# Reshaping a nanobody against EutQ

The surface this nanobody covers on EutQ, an ethanolamine utilization protein from Alphaproteobacteria, is a patch of strands bordered by loops and a short helix. Proline and tryptophan rings offer nonpolar contact, with polar and charged side chains around them. Every structure and binding outcome described here comes from computation rather than experiment.

The target sequence, possibly a single domain: MTSTEKTPPRVARFADLSFAPRFAYPEMCEVTEVAGLADRSELAGGFARFRAAEIPWQVRYDELILVLEGQFSVETPEGVLSAGPRDTIWLPAGTPVTYRAEDALVFYSLQPASWASAEGEA

The starting nanobody: QVQLQESGGGLVQAGGSLRLSCAASGSSVRLNRMGWYRQAPGKQRELVAVIIEGYTHYADSVKGRFTISRDNAKNTVYLQMDSLRPEDTAVYYCNALPYSDPDVLYWGQGTQVTVSS

Co-folded model of the target and the binder:
Amino acid sequence: MTSTEKTPPRVARFADLSFAPRFAYPEMCEVTEVAGLADRSELAGGFARFRAAEIPWQVRYDELILVLEGQFSVETPEGVLSAGPRDTIWLPAGTPVTYRAEDALVFYSLQPASWASAEGEA
Amino acid sequence: QVQLQESGGGLVQAGGSLRLSCAASGSSVRLNRMGWYRQAPGKQRELVAVIIEGYTHYADSVKGRFTISRDNAKNTVYLQMDSLRPEDTAVYYCNALPYSDPDVLYWGQGTQVTVSS
């Protein structure tokens, strides 16, 4: 009853992906999740495109961010984390951030994929 | 349902100050991010300031002049606006985002701030 609940292995072809607004900042950030809660996965991952972005947030999950294109910064209370292509940023759950980028593409992976659902069920 | 009600707007001369308040009511939903956005006629709504627990963030155009604060006991967020400029003229909107869903925002109805030269 275990493996039949997850979706099968697949390739997500970047050219076929459709990005949608995220963080309630539709002009600054679009994402496309390639695997996550809909697959019954414990982790989620996808791509995020940032354009002239200034996005305050607090991560509710452990997150790794791989920068693919452009320059990407994460302001934290401890300082600014700046990254370019092939750099990674680690953000532990609970970290308050402001995401900044003029034009950047990143891949993110986060866990748990179910981070949001507890608040809706109470 | 969360309902947000702004107050404190009005007409003020350049160089003056205003304090905006936004009270959240009717909610069983825990609110994470609260903030202020503004919209001038013919322009897109833009971020002014946000507060997440103790973390504050300001748009570059208001940094050093505006201060956001929050009273969790009253479920109220404030925006102290000092050294006001005519360019700050806009409708100011309060918003709030629940802990569970970053794509669900609650918005207030807005309060007009007019700064005369």
């Amino acid at each position: 009853m275990t493996s039949t609940e997850k979706t099968p292995p697949r390739v997500a072809r970047f050219a076929d992906l459709s990005f949608a607004p995220r963080f309630a900042y539709p002009e600054m950030c679009e994402v496309t999740e390639v695997a996550g809660l809909a697959d019954r996965s414990e982790l989620a991952g996808g791509f995020a495109r940032f354009r002239a972005a200034e996005i305050p947030w607090q991560v509710r999950y452990d997150e790794l961010i791989l920068v693919l294109e452009g320059q990407f910064s994460v302001e934290t209370p401890e300082g600014v984390l700046s990254a370019g292509p092939r750099d990674t940023i680690w953000l532990p759950a609970g970290t308050p951030v402001t995401y900044r980028a003029e034009d950047a593409l990143v891949f993110y992976s986060l866990q748990p994929a179910s981070w949001a659902s507890a608040e809706g069920e109470a | 349902q969360v309902q947000l009600q702004e107050s404190g707007g009005g007409l003020v001369q350049a160089g003056g100050s205003l304090r905006l308040s936004c009270a959240a009511s009717g909610s069983s939903v825990r609110l994470n991010r609260m903030g202020w956005y503004r919209q001038a006629p013919g322009k897109q709504r833009e971020l002014v300031a946000v507060i997440i627990e103790g973390y504050t963030h300001y748009a570059d155009s208001v940094k050093g002049r505006f201060t956001i604060s929050r009273d969790n006991a009253k479920n109220t967020v404030y925006l102290q606006m000092d050294s006001l400029r005519p360019e700050d003229t806009a409708v100011y909107y309060c918003n709030a985002l629940p802990y569970s869903d970053p794509d669900v925002l609650y918005w207030g109805q807005g309060t007009q701030v007019t700064v005369s030269s």

Residues are numbered sequentially along each chain, not by an antibody scheme. The binder's CDR2 loop lies across the target's Pro56, Trp57, Pro96 and Thr98, CDR1 meets Tyr25 and Gln58, and CDR3 reaches Arg22, Arg60 and Trp115. Each round swaps binder residues in the reference, the best design so far, and compares the variant with it.

## Round 1: P102F

The binder's Pro102, in CDR3, rests against the target's Arg22, Trp57 and Trp115. With phenylalanine there, the design ranks worse and has no reliable docked position. The larger ring, or the loss of proline's backbone constraint, may be hard to accommodate in this version of the binder.

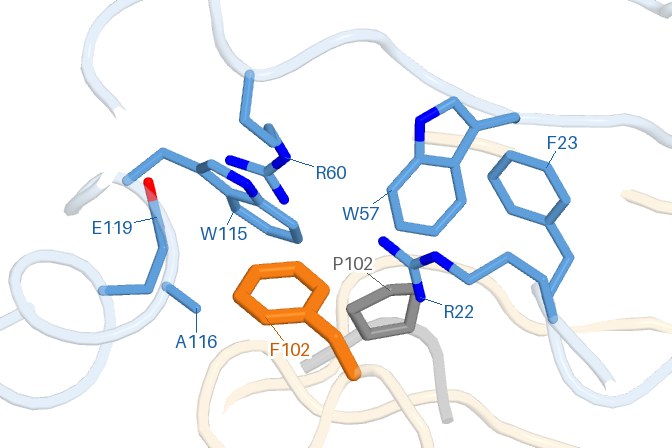
P102F near the target's Arg22, Trp57 and Trp115, with the old side chain gray, the new one orange and target residues blue. The close-ups each come from a single predicted structure, whose polar contacts are dashed; some don't hold up in repeat predictions, and the text doesn't count them.

## Round 2: V50K+Y58I+D103Q

In CDR2, Val50 sits on the target's Pro56 and Tyr58 grazes its Glu54. Asp103, in CDR3, forms a salt bridge with the target's Arg22 and a hydrogen bond to the Phe23 backbone.

Computed binding goes down sharply, and the complex becomes uncertain. Putting a charge against proline and removing one beside arginine are both plausible costs, but they cannot be separated here.

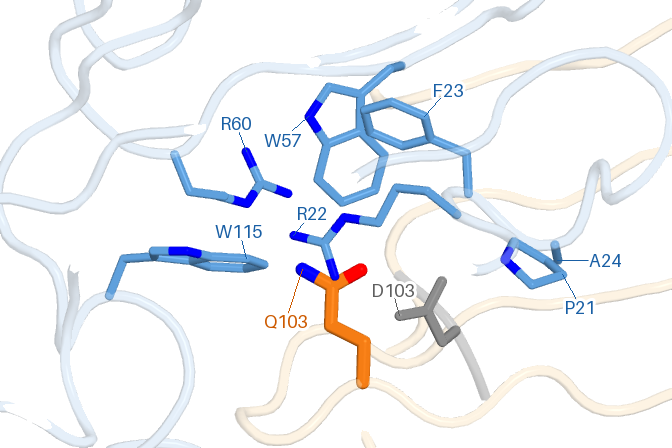
D103Q, overlaid on the reference pose, near the target's Arg22 and Phe23.

## Round 3: E53Y

Glu53 of CDR2 only brushes the target's Gln58. The predicted effect of tyrosine is strongly negative, with no dependable binding arrangement. So faint a contact does not explain this, though the ring might crowd the site.

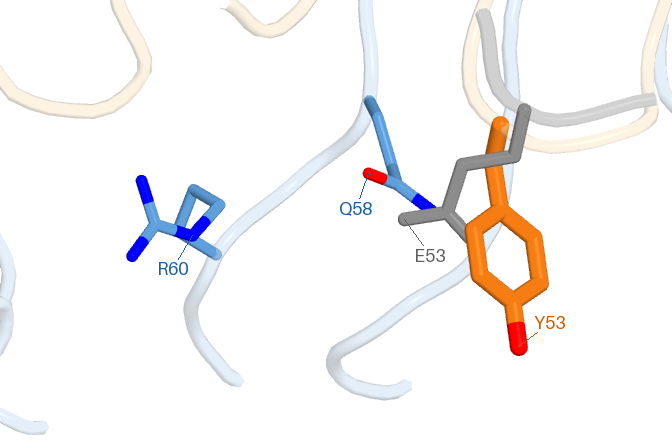
E53Y beside the target's Gln58 and Arg60.

## Round 4: R30S+Y55D+D103W

Two of these binder residues form salt bridges, Arg30 with the target's Glu119 and Asp103 with its Arg22. Tyr55 lies against the target's Pro77, Pro96 and Val97 and hydrogen-bonds to Thr98.

The variant ranks far worse and cannot be placed with confidence. Giving up two charge pairs and an aromatic contact at once leaves several possible causes.

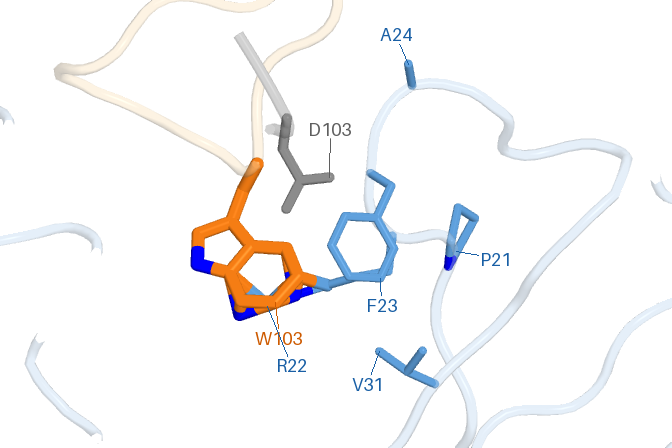
D103W near the target's Arg22, Phe23 and Ala24.

## Round 5: N32S+Y55F+P102A

The binder's Asn32 hydrogen-bonds to the target's Gln58, Tyr55 bonds to its Thr98, and Pro102 contacts its Arg22, Trp57 and Trp115. The modelled interface deteriorates severely, leaving no trustworthy pose. Each swap trims a contacting side chain, so small losses may add up.

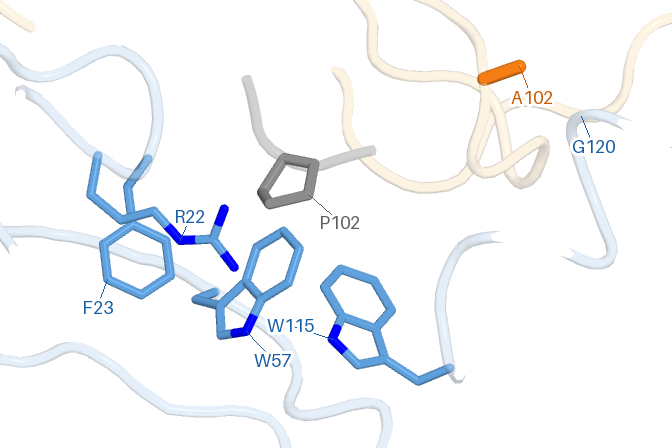
P102A, overlaid on the reference pose, near the target's Arg22, Trp57 and Trp115.

## Round 6: E53R

This swap reverses the charge of the binder's Glu53, which lightly touches the target's Gln58. Computed binding drops steeply, and the docking is unresolved. Repulsion from the target's nearby Arg60 could contribute, but the similar result with neutral tyrosine suggests that bulk matters too.

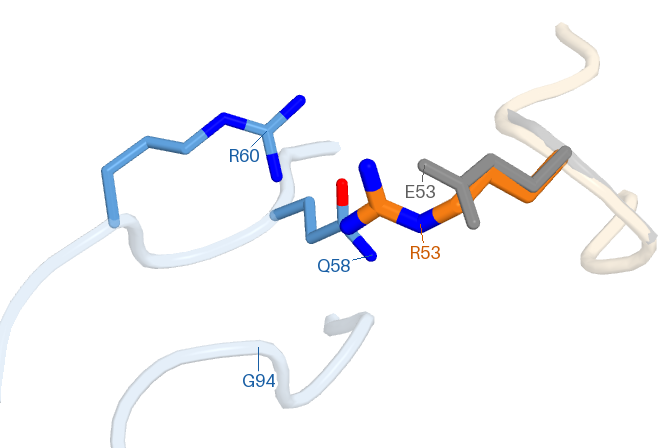
E53R, overlaid on the reference pose, beside the target's Gln58 and Arg60.

## Round 7: R33N

Arg33, in CDR1, lies against the target's Tyr25 and hydrogen-bonds to both that residue and the Pro56 backbone. With asparagine, the design ranks better, and R33N enters the reference.

Asn33 keeps only the backbone bond, and the binder's His57 also loses its packing against the target's Pro56. Contacts alone therefore do not explain the gain. A neutral amide may be cheaper to enclose here than a long, charged arginine.

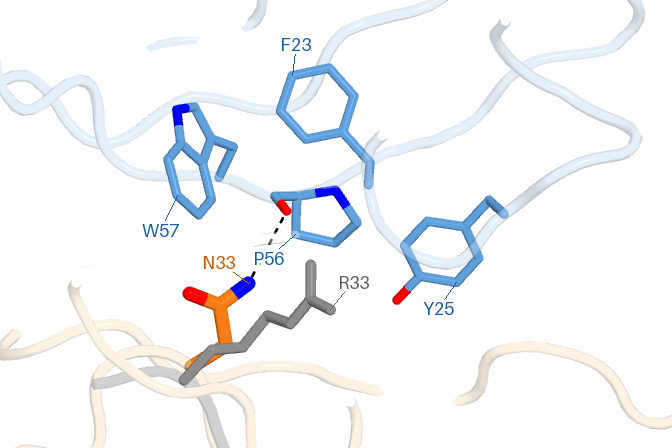
R33N among the target's Tyr25, Pro56 and Trp57.

## Round 8: E53S

Serine replaces the binder's Glu53 at its glancing contact with the target's Gln58. The ranking is essentially unchanged, so the reference stays. Ser53 touches Gln58 just as lightly. The negative charge appears dispensable, which fits a size problem for tyrosine and arginine, although those were tried before R33N.

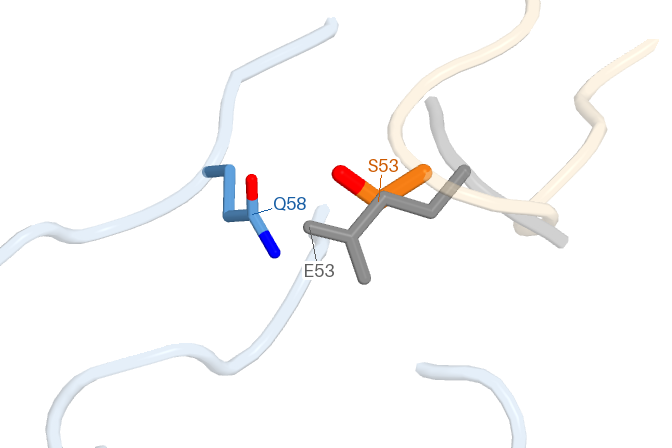
E53S beside the target's Gln58.

## Round 9: Y55F+Y99F+L105F

The binder's Tyr55 rests on the target's Pro77, Pro96 and Val97 and bonds to the side chain and backbone of Thr98. In CDR3, Tyr99 leans on the target's Arg60, and Leu105 on its Ala24 and Tyr25.

The predicted effect is negative. Phe55 loses Val97 and both Thr98 bonds, while Phe105 keeps the same partners. Phe99 holds on to Arg60, adds a backbone hydrogen bond to it and reaches Glu119. The missing hydroxyl at position 55 is the likeliest cause, though it is not tested alone.

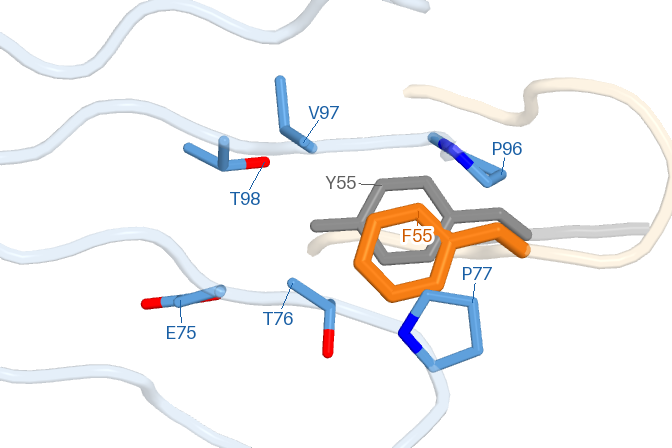
Y55F near the target's Pro77, Pro96, Val97 and Thr98.

## Round 10: S28T

Ser28 of CDR1 has no lasting contact with the target. Computed binding holds level with threonine, and the swap is not kept. Thr28 also stays clear of the target, so its extra methyl group probably has nothing to engage.

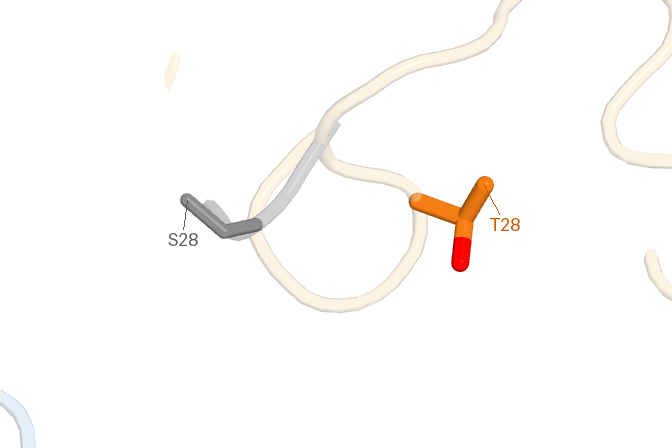
S28T, with the old binder overlaid on the new pose and no target residue close enough to draw.

## Round 11: Y99M

The binder's Tyr99 lies against the target's Arg60. With methionine, the design ranks about the same, and tyrosine stays. Met99 makes the same contact, suggesting that a flexible nonpolar chain serves as well as a ring here.

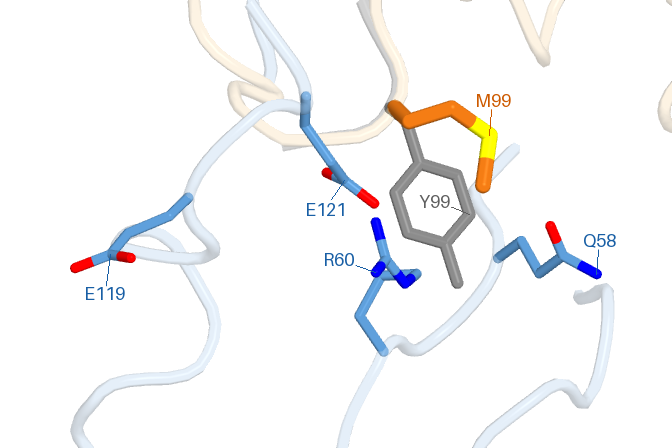
Y99M near the target's Gln58, Arg60 and Glu119.

## Round 12: L31I+S100K+P102F

Leu31 of CDR1 makes no persistent target contact, and Ser100 of CDR3 skims the target's Trp115, Ala116 and Glu119. The binder's Pro102 now sits against the target's Phe23, Trp57 and Trp115, with a backbone-to-backbone hydrogen bond to Ala24.

The modelled interface improves, and all three swaps are carried forward. Phe102 nestles against Trp57, Trp115 and Ala116, Lys100 grazes Ala118 and Glu119, and Ile31 remains out of contact. The binder's framework Tyr37 loses its hold on the target's Tyr25.

Aromatic packing and a positive charge near glutamate could both help, but no single swap can be credited. P102F alone ranked worse in round 1, so its effect may depend on its companions or on R33N.

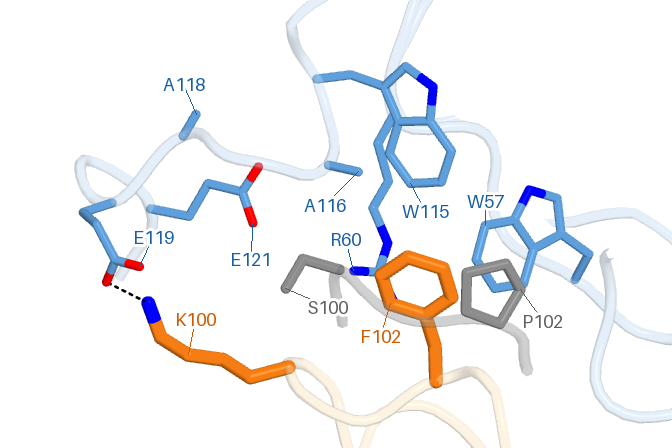
P102F and S100K near the target's Trp57, Trp115, Ala116 and Glu119.

## Round 13: Y55D

The binder's Tyr55 spans the target's Thr76, Pro77, Pro96 and Val97 while bonding to Thr98. Aspartate sends computed binding far down, and no convincing pose emerges. A short, charged side chain presumably cannot cover this largely nonpolar patch or reach Thr98 as tyrosine does.

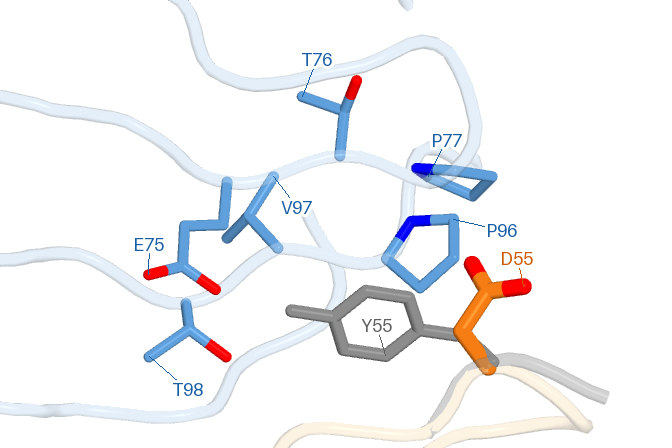
Y55D, overlaid on the reference pose, near the target's Pro77, Pro96 and Thr98.

## Round 14: D103V

In the current reference, the binder's Asp103 makes only faint contact with the target's Phe23 and Ala24. The predicted effect of valine is strongly negative, and the binder's placement becomes unreliable. Those weak contacts do not account for it. Aspartate may matter through attraction to the target's Arg22, its earlier partner, or by shaping CDR3.

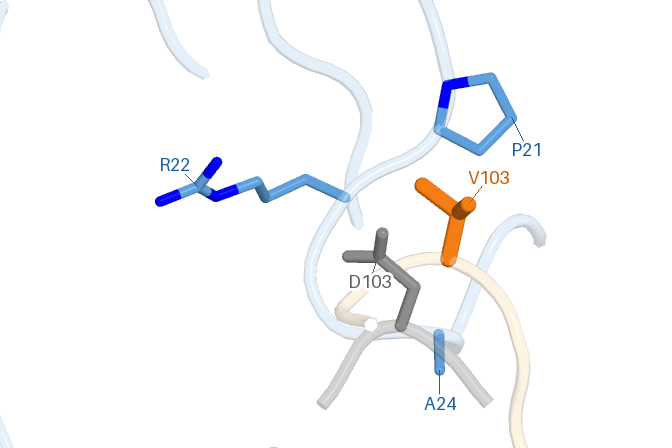
D103V near the target's Pro21, Arg22 and Ala24.

## Round 15: N33Q

The binder's Asn33 hydrogen-bonds to the backbone of the target's Pro56. Lengthened to glutamine, it yields a design that ranks better and becomes the reference.

Gln33 bonds to the target's Tyr25 instead. Elsewhere, the binder's Asn32 gains a bond to Gln58, and its Tyr99 stops packing against Arg60. The extra methylene seems to let the amide reach Tyr25, as arginine did, without bringing back the charge.

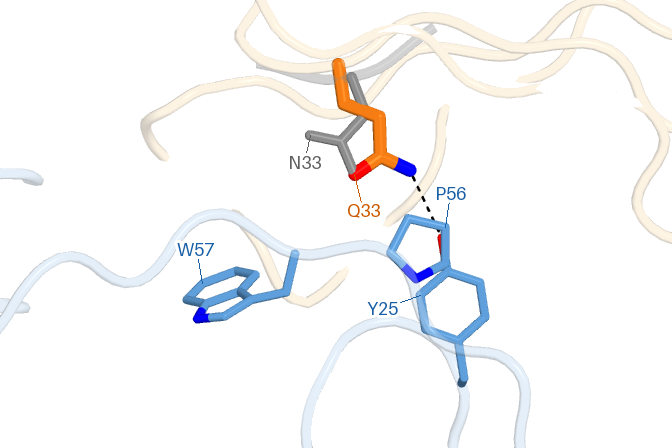
N33Q among the target's Tyr25, Pro56 and Trp57.

## Round 16: I52T+A59N+D103T

Ile52 of CDR2 fits against the target's Pro56, Trp57, Gln58 and Pro96, while the binder's Ala59 hardly meets Glu54. Asp103 is again salt-bridged to the target's Arg22.

The modelled interface deteriorates greatly, with no credible docking. Threonine offers less nonpolar surface at position 52 and no charge at 103, and either could be responsible.

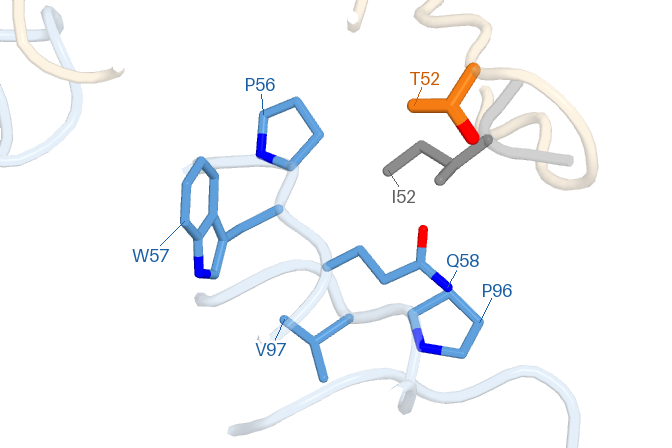
I52T among the target's Pro56, Trp57, Gln58 and Pro96.

## Round 17: I52K+Y99L+L105H

The binder's Ile52 sits in the same cluster around the target's Pro56 and Trp57. Its Tyr99 makes a backbone hydrogen bond to Arg60, and its Leu105 lies on Ala24 and Tyr25.

This combination ranks far worse, and its pose is uncertain. Lysine would put a charge among nonpolar rings, a likely cost, although the other swaps may contribute.

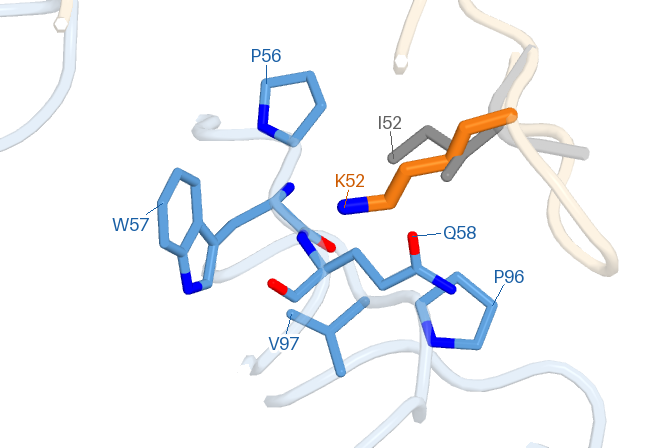
I52K, overlaid on the reference pose, among the target's Pro56, Trp57 and Pro96.

## The resulting design

The best design overall comes from round 15 and differs from the start by L31I+R33Q+S100K+P102F. It ranks far better than the starting nanobody, and its interface is predicted with confidence.

Its sequence: QVQLQESGGGLVQAGGSLRLSCAASGSSVRINQMGWYRQAPGKQRELVAVIIEGYTHYADSVKGRFTISRDNAKNTVYLQMDSLRPEDTAVYYCNALPYKDFDVLYWGQGTQVTVSS

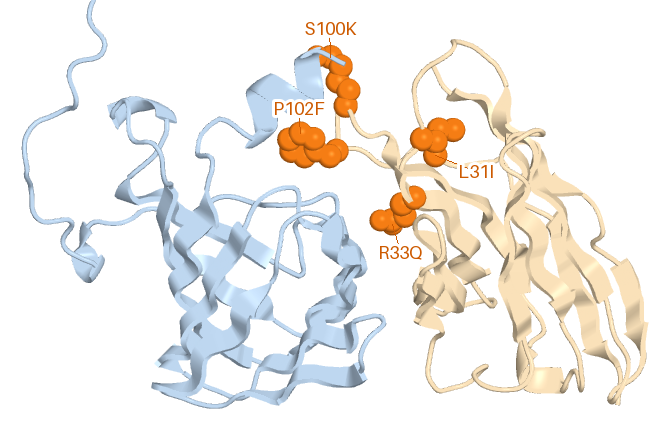
The final complex, with the target pale blue, the binder pale orange and the side chains that differ from the start as orange spheres.

## What this target wants from a binder

The predictions favor a nonpolar CDR2 core with hydrogen bonds around it. The binder's Val50 and Ile52 cover the target's Pro56, with Ile52 and CDR3's Leu97 meeting Trp57. Tyrosine suits position 55, its ring against the target's Pro77 and Pro96 and its hydroxyl available to Thr98. The binder's His57 adds bonds to Glu54, Glu75 and Thr98, though it is never varied.

In CDR1, they favor a neutral amide at position 33, preferably glutamine reaching the target's Tyr25. In CDR3, they favor aspartate at 103 near the target's Arg22, since every variant replacing it ranks far worse. Phe102 fits against the target's Trp57 and Trp115, but is supported only together with the other retained swaps. The binder also tolerates threonine at 28, serine at 53 and methionine at 99.

The models argue against tyrosine or arginine at binder position 53, aspartate at 55 and valine at 103. Less firmly, because those swaps come in groups, they discourage lysine at 50, polar or charged residues at 52, and removing the hydroxyl from Tyr55.